Mutations in a minibinder against Bacteroidota peptide deformylase

The starting design is a 70-residue helical minibinder that lays its first and third helices and its C-terminal tail against peptide deformylase from Bacteroidota. Nothing here was measured: all structures and outcomes come from computational prediction.

Target sequence: MWRVLFLIISLPALAQFPKLSHGFNEQEKALILSGDTTKMMRITQTTDPDDLQILSAISQDISPDDPLLPLLAKRMHLAVKQAGGVGIAAPQVGVNRNAIWVQRFDKPGQPFEFYINPKITWKSELLQLGAEGCLSIPDTRDNVVRSYAIQLSYSQLNGAHHTEVIEGFTAVIFQHEIDHLYGILFPQRVDEQNTQEFKKSEEKGKVLLYNKQNNKRL

Starting binder sequence: MSEREIEFNEFLNEQINLFFGQLSKGTAESEEEVKEMAEEIVEEMKANGFSDEEIEEFKKLVKRLENIKI

In silico complex, binder last:
């Protein structure tokens, strides 16, 4: 009797996962198709309650070969360039999908690159402190503790999959943009860090930190 | 990519990380210190044969970092 109930309960939960990870829904398609490759998308703002709901939601994976991704990517790119930002996540243009632009300051020419389904697979215990602002949060800056180095896994529009270690300021950008994919805004990270104690380490003018309570991996 | 281009990119990346960390002090004095540091670096760049284009790229970078939005 009870063994049959456990099997039934397990199947519905598994079936919902594939639907969320593959294609854009009709609302997302309408938003992405509301303009062509010459039109930026509007940047969502925390001062708008509907935008805040989008910015607070958990985003879902998208198939890297989805035919609308190139248009989304281009329209996001126009938005971040117009706003003078160094990164942008799809929730900031109203789309709850795991896609971001990051300016790679660690590469020659500091190019913008598009990342699909980016995931942080490891974080250093070494931390860094730096000032952050957000395109979606008007007139707000604060000092945020971030991991100094991360291991990142992602796909690109060309179908390639990569894993790499990123450190310093570029790692801050990735952590900030990936937080958007979990509905996390940087003031929430500031609130979190204010409940923690740090050991300060200073090297070549950089403010490096360790969490006193952290003695485990990541 | 030339050896010069690699050197310049490594220089810029070092300055980005330095200024990002310095701005974290979050005081009027630290902002003035960042401006003074940037001016000293420009003078060192001139003394070490950096081009006007490289110096202007550095100045633009510092200005973006002062008002960074991620």
């Amino acid at each position: 009797m009870w063994r049959v109930l456990f099997l039934i309960i397990s199947l519905p939960a598994l079936a919902q996962f594939p639907k969320l990870s593959h294609g854009f829904n009709e609302q997302e398609k309408a938003l992405i198709l509301s303009g062509d490759t010459t039109k930026m998308m509007r940047i969502t703002q925390t001062t708008d309650p509907d935008d805040l709901q989008i910015l607070s939601a958990i985003s879902q994976d998208i198939s890297p070969d989805d035919p609308l991704l190139p248009l989304l990517a281009k329209r996001m790119h126009l938005a971040v360039k117009q706003a003078g930002g160094v990164g942008i996540a799809a929730p900031q243009v109203g789309v709850n999908r795991n896609a971001i632009w990051v300016q790679r300051f660690d590469k020659p020419g500091q190019p913008f690159e598009f990342y699909i389904n980016p995931k942080i697979t490891w974080k250093s215990e070494l931390l860094q402190l730096g000032a952050e602002g957000c395109l979606s949060i008007p007139d707000t800056r604060d000092n945020v503790v971030r991991s100094y180095a991360i291991q990142l896994s992602y796909s690109q529009l060309n179908g390639a999959h990569h894993t790499e270690v990123i450190e310093g300021f570029t790692a801050v950008i990735f952590q900030h943009e990936i937080d958007h994919l979990y509905g996390i805004l940087f003031p929430q990270r500031v609130d979190e860090q204010n409940t923690q104690e740090f050991k300060k380490s200073e090297e070549k003018g950089k403010v490096l930190l360790y969490n006193k309570q952290n003695n485990k991996r990541l | 990519m030339s050896e010069r281009e690699i050197e310049f990119n490594e220089f810029l990346n070092e300055q980005i990380n330095l200024f990002f960390g310095q701005l974290s002090k979050g005081t009027a004095e630290s902002e003035e210190e960042v401006k003074e540091m940037a001016e000293e670096i420009v003078e060192e760049m001139k003394a070490n044969g950096f081009s006007d284009e490289e110096i202007e790229e550095f100045k633009k970078l510092v200005k973006r970092l002062e008002n960074i939005k991620i």

Binder residues I16, F20, L65 and I68 gather around target F169, whose backbone makes a hydrogen bond with binder N17. Binder I16 and L61 rest against target F105, while N9 and N13 meet the adjoining target loop. In the tail, the backbone of K69 and I70 pairs with that of target V86 and G133. Each variant is built from and compared with the parent, the best design up to that point, and every mutation is in the binder.

N9→L/E14→G/I16→K, all in helix 1, is predicted to bind worse than the starting design. The variant cannot be placed reliably, so only the parent's contacts offer clues. Leucine cannot reproduce the hydrogen bond from N9 to target Q110, lysine brings a charge beside target F105 and F169, and glycine tends to weaken helices. Any of these could contribute.

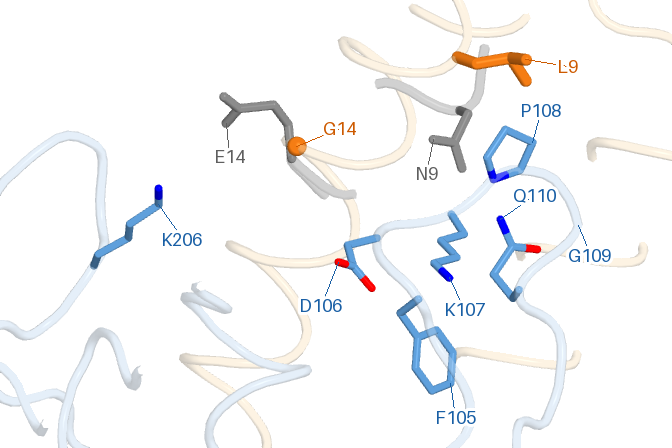
N9→L and E14→G overlaid on the parent's pose near target P108, Q110 and K206, with old side chains gray, new ones orange and target residues blue. Only one of the repeated predictions is pictured each time, with dashes for its possible hydrogen bonds; a bond that most other predictions lack is treated as absent in the text.

N9→R/Q22→T/I70→S is inferior by the score, and its pose is uncertain. Binder Q22 has no consistent partner in the parent, but I70 sits among target V86, E132, I173 and H176. A small, polar serine would probably leave that pocket underfilled, although its effect is not isolated.

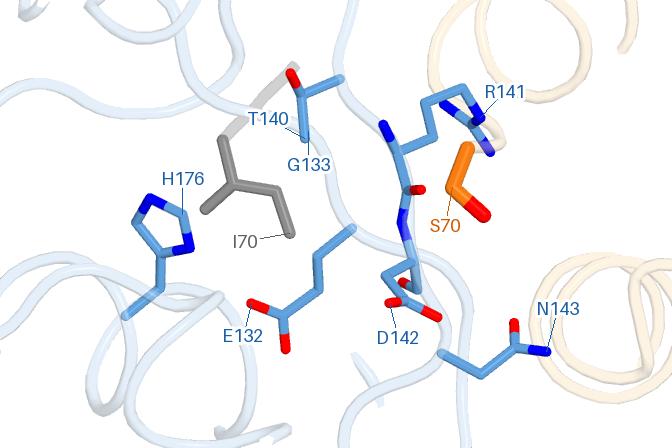
I70→S overlaid on the parent's pose, with target E132, G133 and H176.

The single mutation E66→Y in helix 3 gives worse predicted binding and no dependable pose. The parent's glutamate only grazes target R141. Losing a negative charge near that arginine may matter, but so slight a contact does not explain the result.

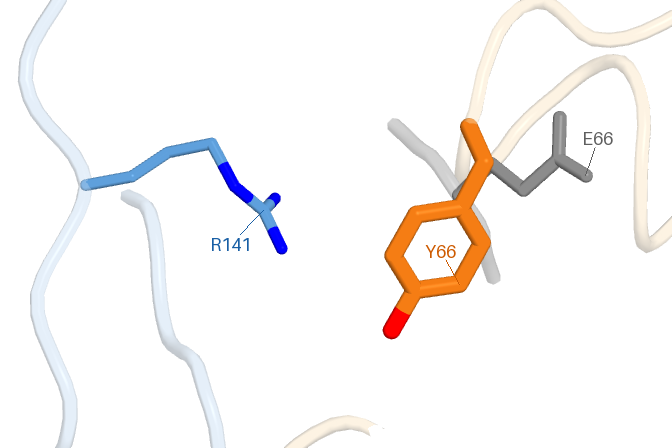
E66→Y superposed on the parent's pose beside target R141.

N9→L/I16→M/R64→H is also inferior by the score. With no settled pose, the cause remains open: the mutations remove the side chains that hydrogen-bond to target Q110 and Q103, and reshape the one that meets target F105 and F169.

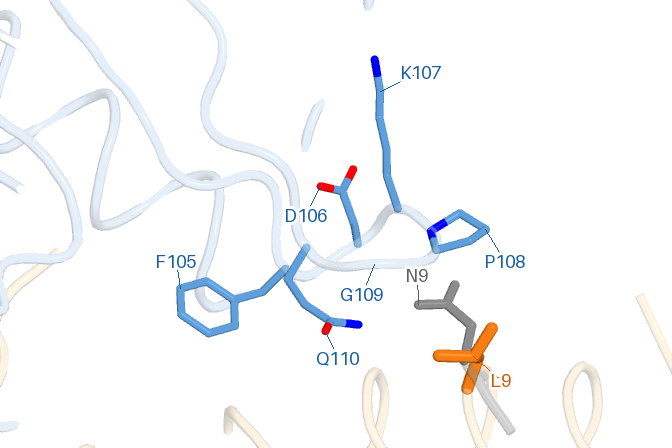
N9→L overlaid on the parent's pose along the target loop from F105 to Q110.

For N9→L/F20→Y, predicted binding is worse and the placement unreliable. In the parent, F20 of helix 1 lies against target G130, F169 and V172. An added hydroxyl may fit poorly there, but the mutation at position 9 could equally be responsible.

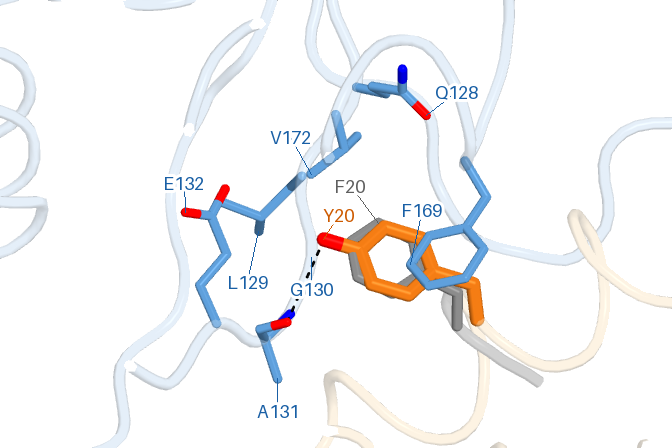
F20→Y with target G130, A131, F169 and V172.

N9→R/F20→I is inferior by the score and likewise lacks a trustworthy pose. Branched isoleucine may cover the surface at target G130 less well than a flat ring, though position 9 again confounds the comparison.

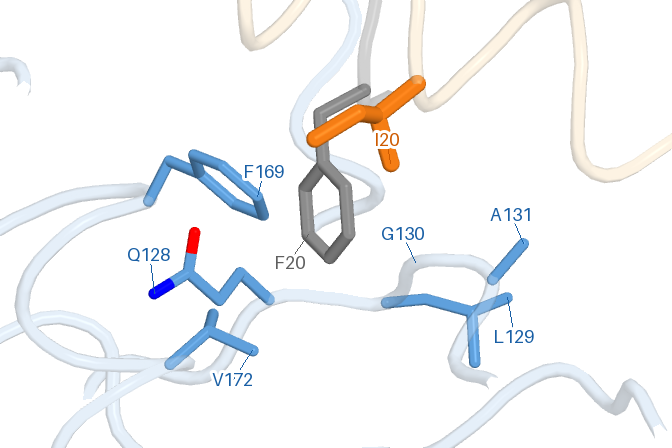
F20→I beside target G130, F169 and V172.

K69→R/I70→M, in the tail, is predicted to bind better and becomes the parent. R69 keeps the backbone pairing with target V86 and the contact with L135, and adds a hydrogen bond to the backbone of target A83. M70 occupies the same pocket as isoleucine, now also touching target G87, while its backbone gains hydrogen bonds to target Q92 and L135. Elsewhere, binder R64 bonds to the backbone of target G84, and binder L65 reaches target F105. Methionine is a plausible fit for an enzyme that acts on N-terminal formylmethionine. Neither mutation, however, can be credited alone.

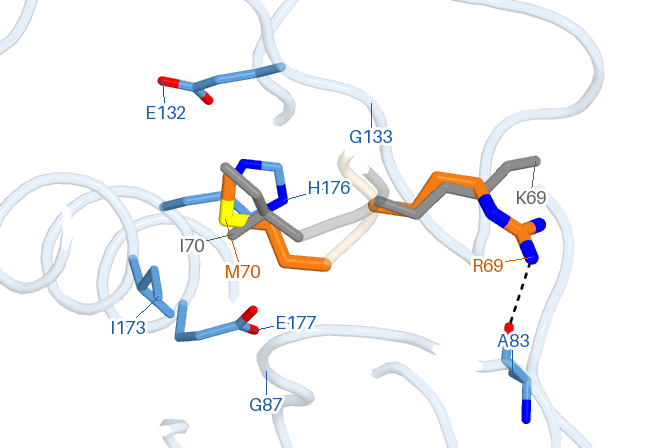
K69→R and I70→M among target A83, G87, G133, I173 and H176.

L61→M/R69→F is predicted to bind far worse, and no reliable pose emerges. Phenylalanine cannot make the side-chain hydrogen bond to target A83, and its ring may disturb the tail. The mutation in helix 3 alters a contact with target F105 at the same time.

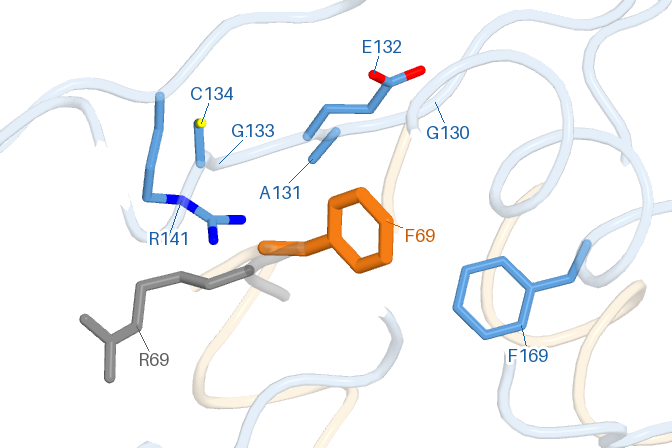
R69→F overlaid on the parent's pose, with target E132, G133, R141 and F169.

By the score, L12→T/M70→L is inferior, and its placement is doubtful. Branched leucine may suit the terminal pocket less well than the slender methionine. Binder L12 hardly meets target Q110, but threonine there could destabilize helix 1.

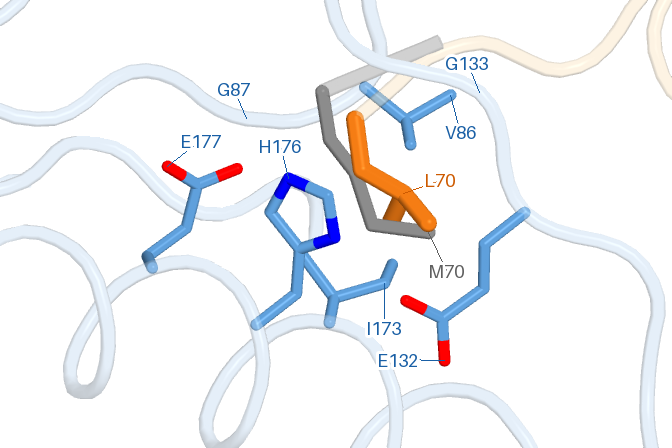
M70→L among target V86, G87, I173 and H176.

E14→D/F20→S worsens predicted binding and leaves the pose unresolved. In this parent, E14 forms a salt bridge with target K206, which the shorter aspartate may not reach. Serine would also give up most of the ring's contact with target G130, F169 and V172.

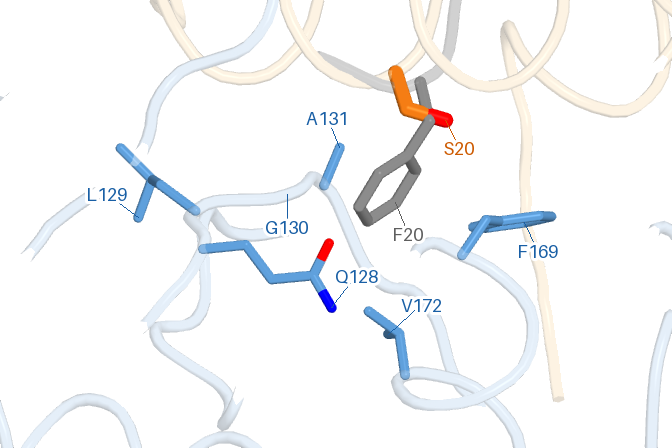
F20→S near target G130, F169 and V172.

F20→H alone is superior by the score and is carried forward. Histidine retains the contacts with target G130, F169 and V172 and adds a hydrogen bond to the backbone of target A131. The site thus appears to suit a compact, flat ring with a polar edge. The gain comes even though binder L18, R64 and L65 lose their respective contacts with target G205, G84 and F105.

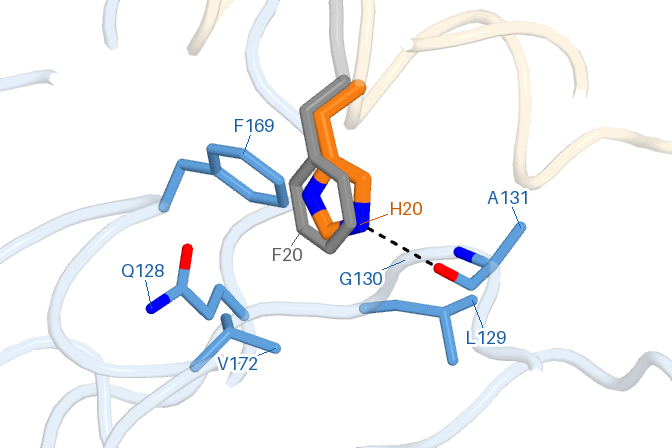
F20→H with target G130, A131, F169 and V172.

N9→R/L18→P is predicted to bind worse. Binder N9 hydrogen-bonds to target Q110 and the D106 backbone and touches K107 and P108, whereas arginine keeps only the P108 contact. P18 merely brushes target G205. Binder N13 also parts from target D106, and H20 from target V172, which would be consistent with proline distorting helix 1.

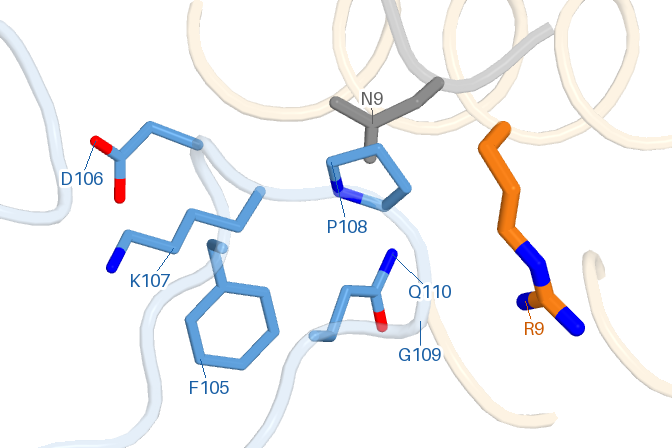
N9→R against target D106, K107, P108 and Q110.

L23→Q/I68→A is superior by the score, and both mutations are kept. Q23 in helix 1 only skims target A131, R141 and N143. In the tail, A68 stays against target V86 but leaves F169, and its backbone bonds to target R141 instead of G133. Binder M70 now reaches target F169 and L61 meets target Q110, while H20 loses its bond to target A131 and N9 its hold on target D106 and K107. The smaller residue may let the tail resettle, but these mixed changes do not clearly explain the gain.

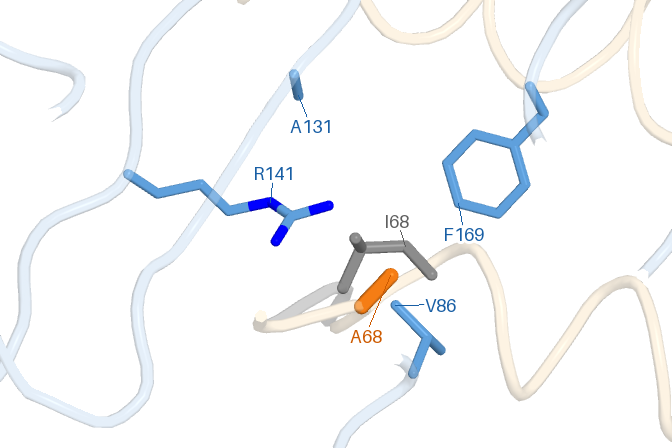
I68→A with target V86, A131, R141 and F169.

N9→E/G21→L/S24→G improves predicted binding and becomes the parent. Where glycine scarcely met the target, L21 extends from helix 1 onto target Q128, K206 and L208. E9 still rests on target P108. G24 keeps a backbone hydrogen bond to target N143 but gives up contact with L129 and G130, and binder Q23 settles against target A131. The surface newly covered by leucine is a likely contributor, though it is not tested separately.

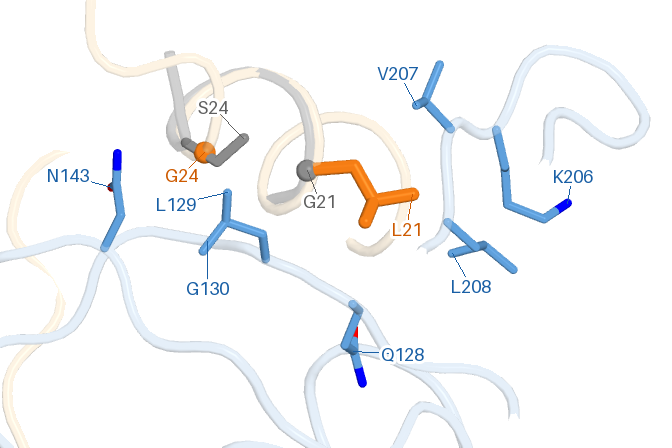
G21→L and S24→G near target Q128, N143, K206 and L208.

I16→V/E57→R/L65→V is superior by the score and is retained. V16 preserves the contacts with target F105 and F169. In helix 3, R57 turns a glancing approach to target Q110 into a hydrogen bond, while V65 leaves target F105, stays on F169 and bonds through its backbone to R141. Binder E9 and A68 gain hydrogen bonds to the backbone of target G109 and G133, respectively, and binder R64 meets target F105. The smaller side chains may allow the helices to sit closer.

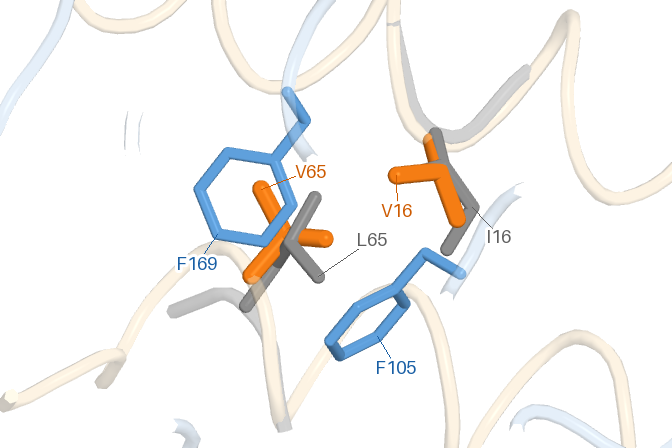
I16→V and L65→V beside target F105 and F169.

L18→I/S30→T/R64→K leaves the score essentially unchanged, so the parent stands. K64 keeps the interactions with target Q103 and F105, exchanging a hydrogen bond to the G85 backbone for contact with V86. Binder position 18 remains marginal, position 30 in helix 2 has no lasting contact, and E14 regains its salt bridge with target K206 without evident net benefit.

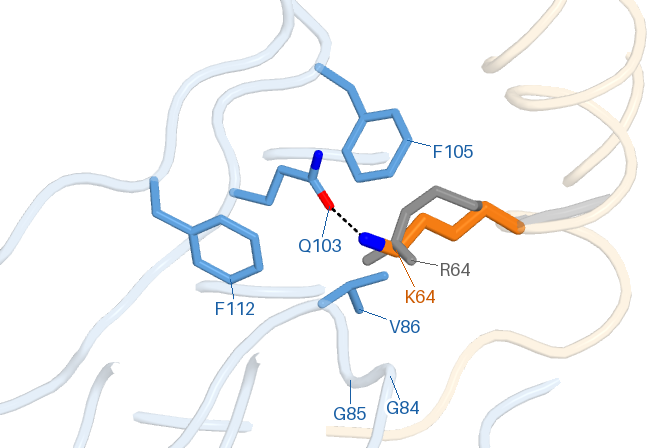
R64→K with target G85, V86, Q103 and F105.

The best design overall carries N9→E/I16→V/F20→H/G21→L/L23→Q/S24→G/E57→R/L65→V/I68→A/K69→R/I70→M. It is predicted to bind far better than the starting design, and its interface is modelled with confidence.

Final binder sequence: MSEREIEFEEFLNEQVNLFHLQQGKGTAESEEEVKEMAEEIVEEMKANGFSDEEIERFKKLVKRVENARM

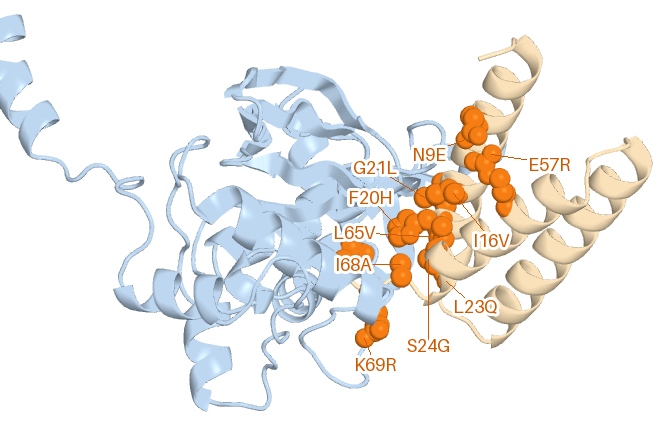
The final complex, with the target pale blue, the binder pale orange and the side chains that differ from the start as orange spheres.

The predictions favor a binder whose tail pairs its backbone with target V86, G133 and L135. That tail has a small residue at 68, an arginine at 69 reaching target A83, and a methionine at 70 in the pocket lined by target V86, G87, I173 and H176. Around target F105 and F169, they favor modest aliphatic side chains at binder positions 16, 61 and 65. Further along helix 1, the preferred residues are a histidine at 20 over target G130 and a leucine at 21 against target Q128, K206 and L208. Polar side chains complete the interface, with binder E9 and R57 bonding to target Q110, and arginine or lysine at 64 bonding to target Q103.

The predictions disfavor tyrosine at binder position 66. Less certainly, since each comes with other mutations, they also argue against leucine or arginine at 9, lysine or methionine at 16, proline within helix 1, tyrosine, isoleucine or serine at 20, phenylalanine at 69, and serine or leucine at 70.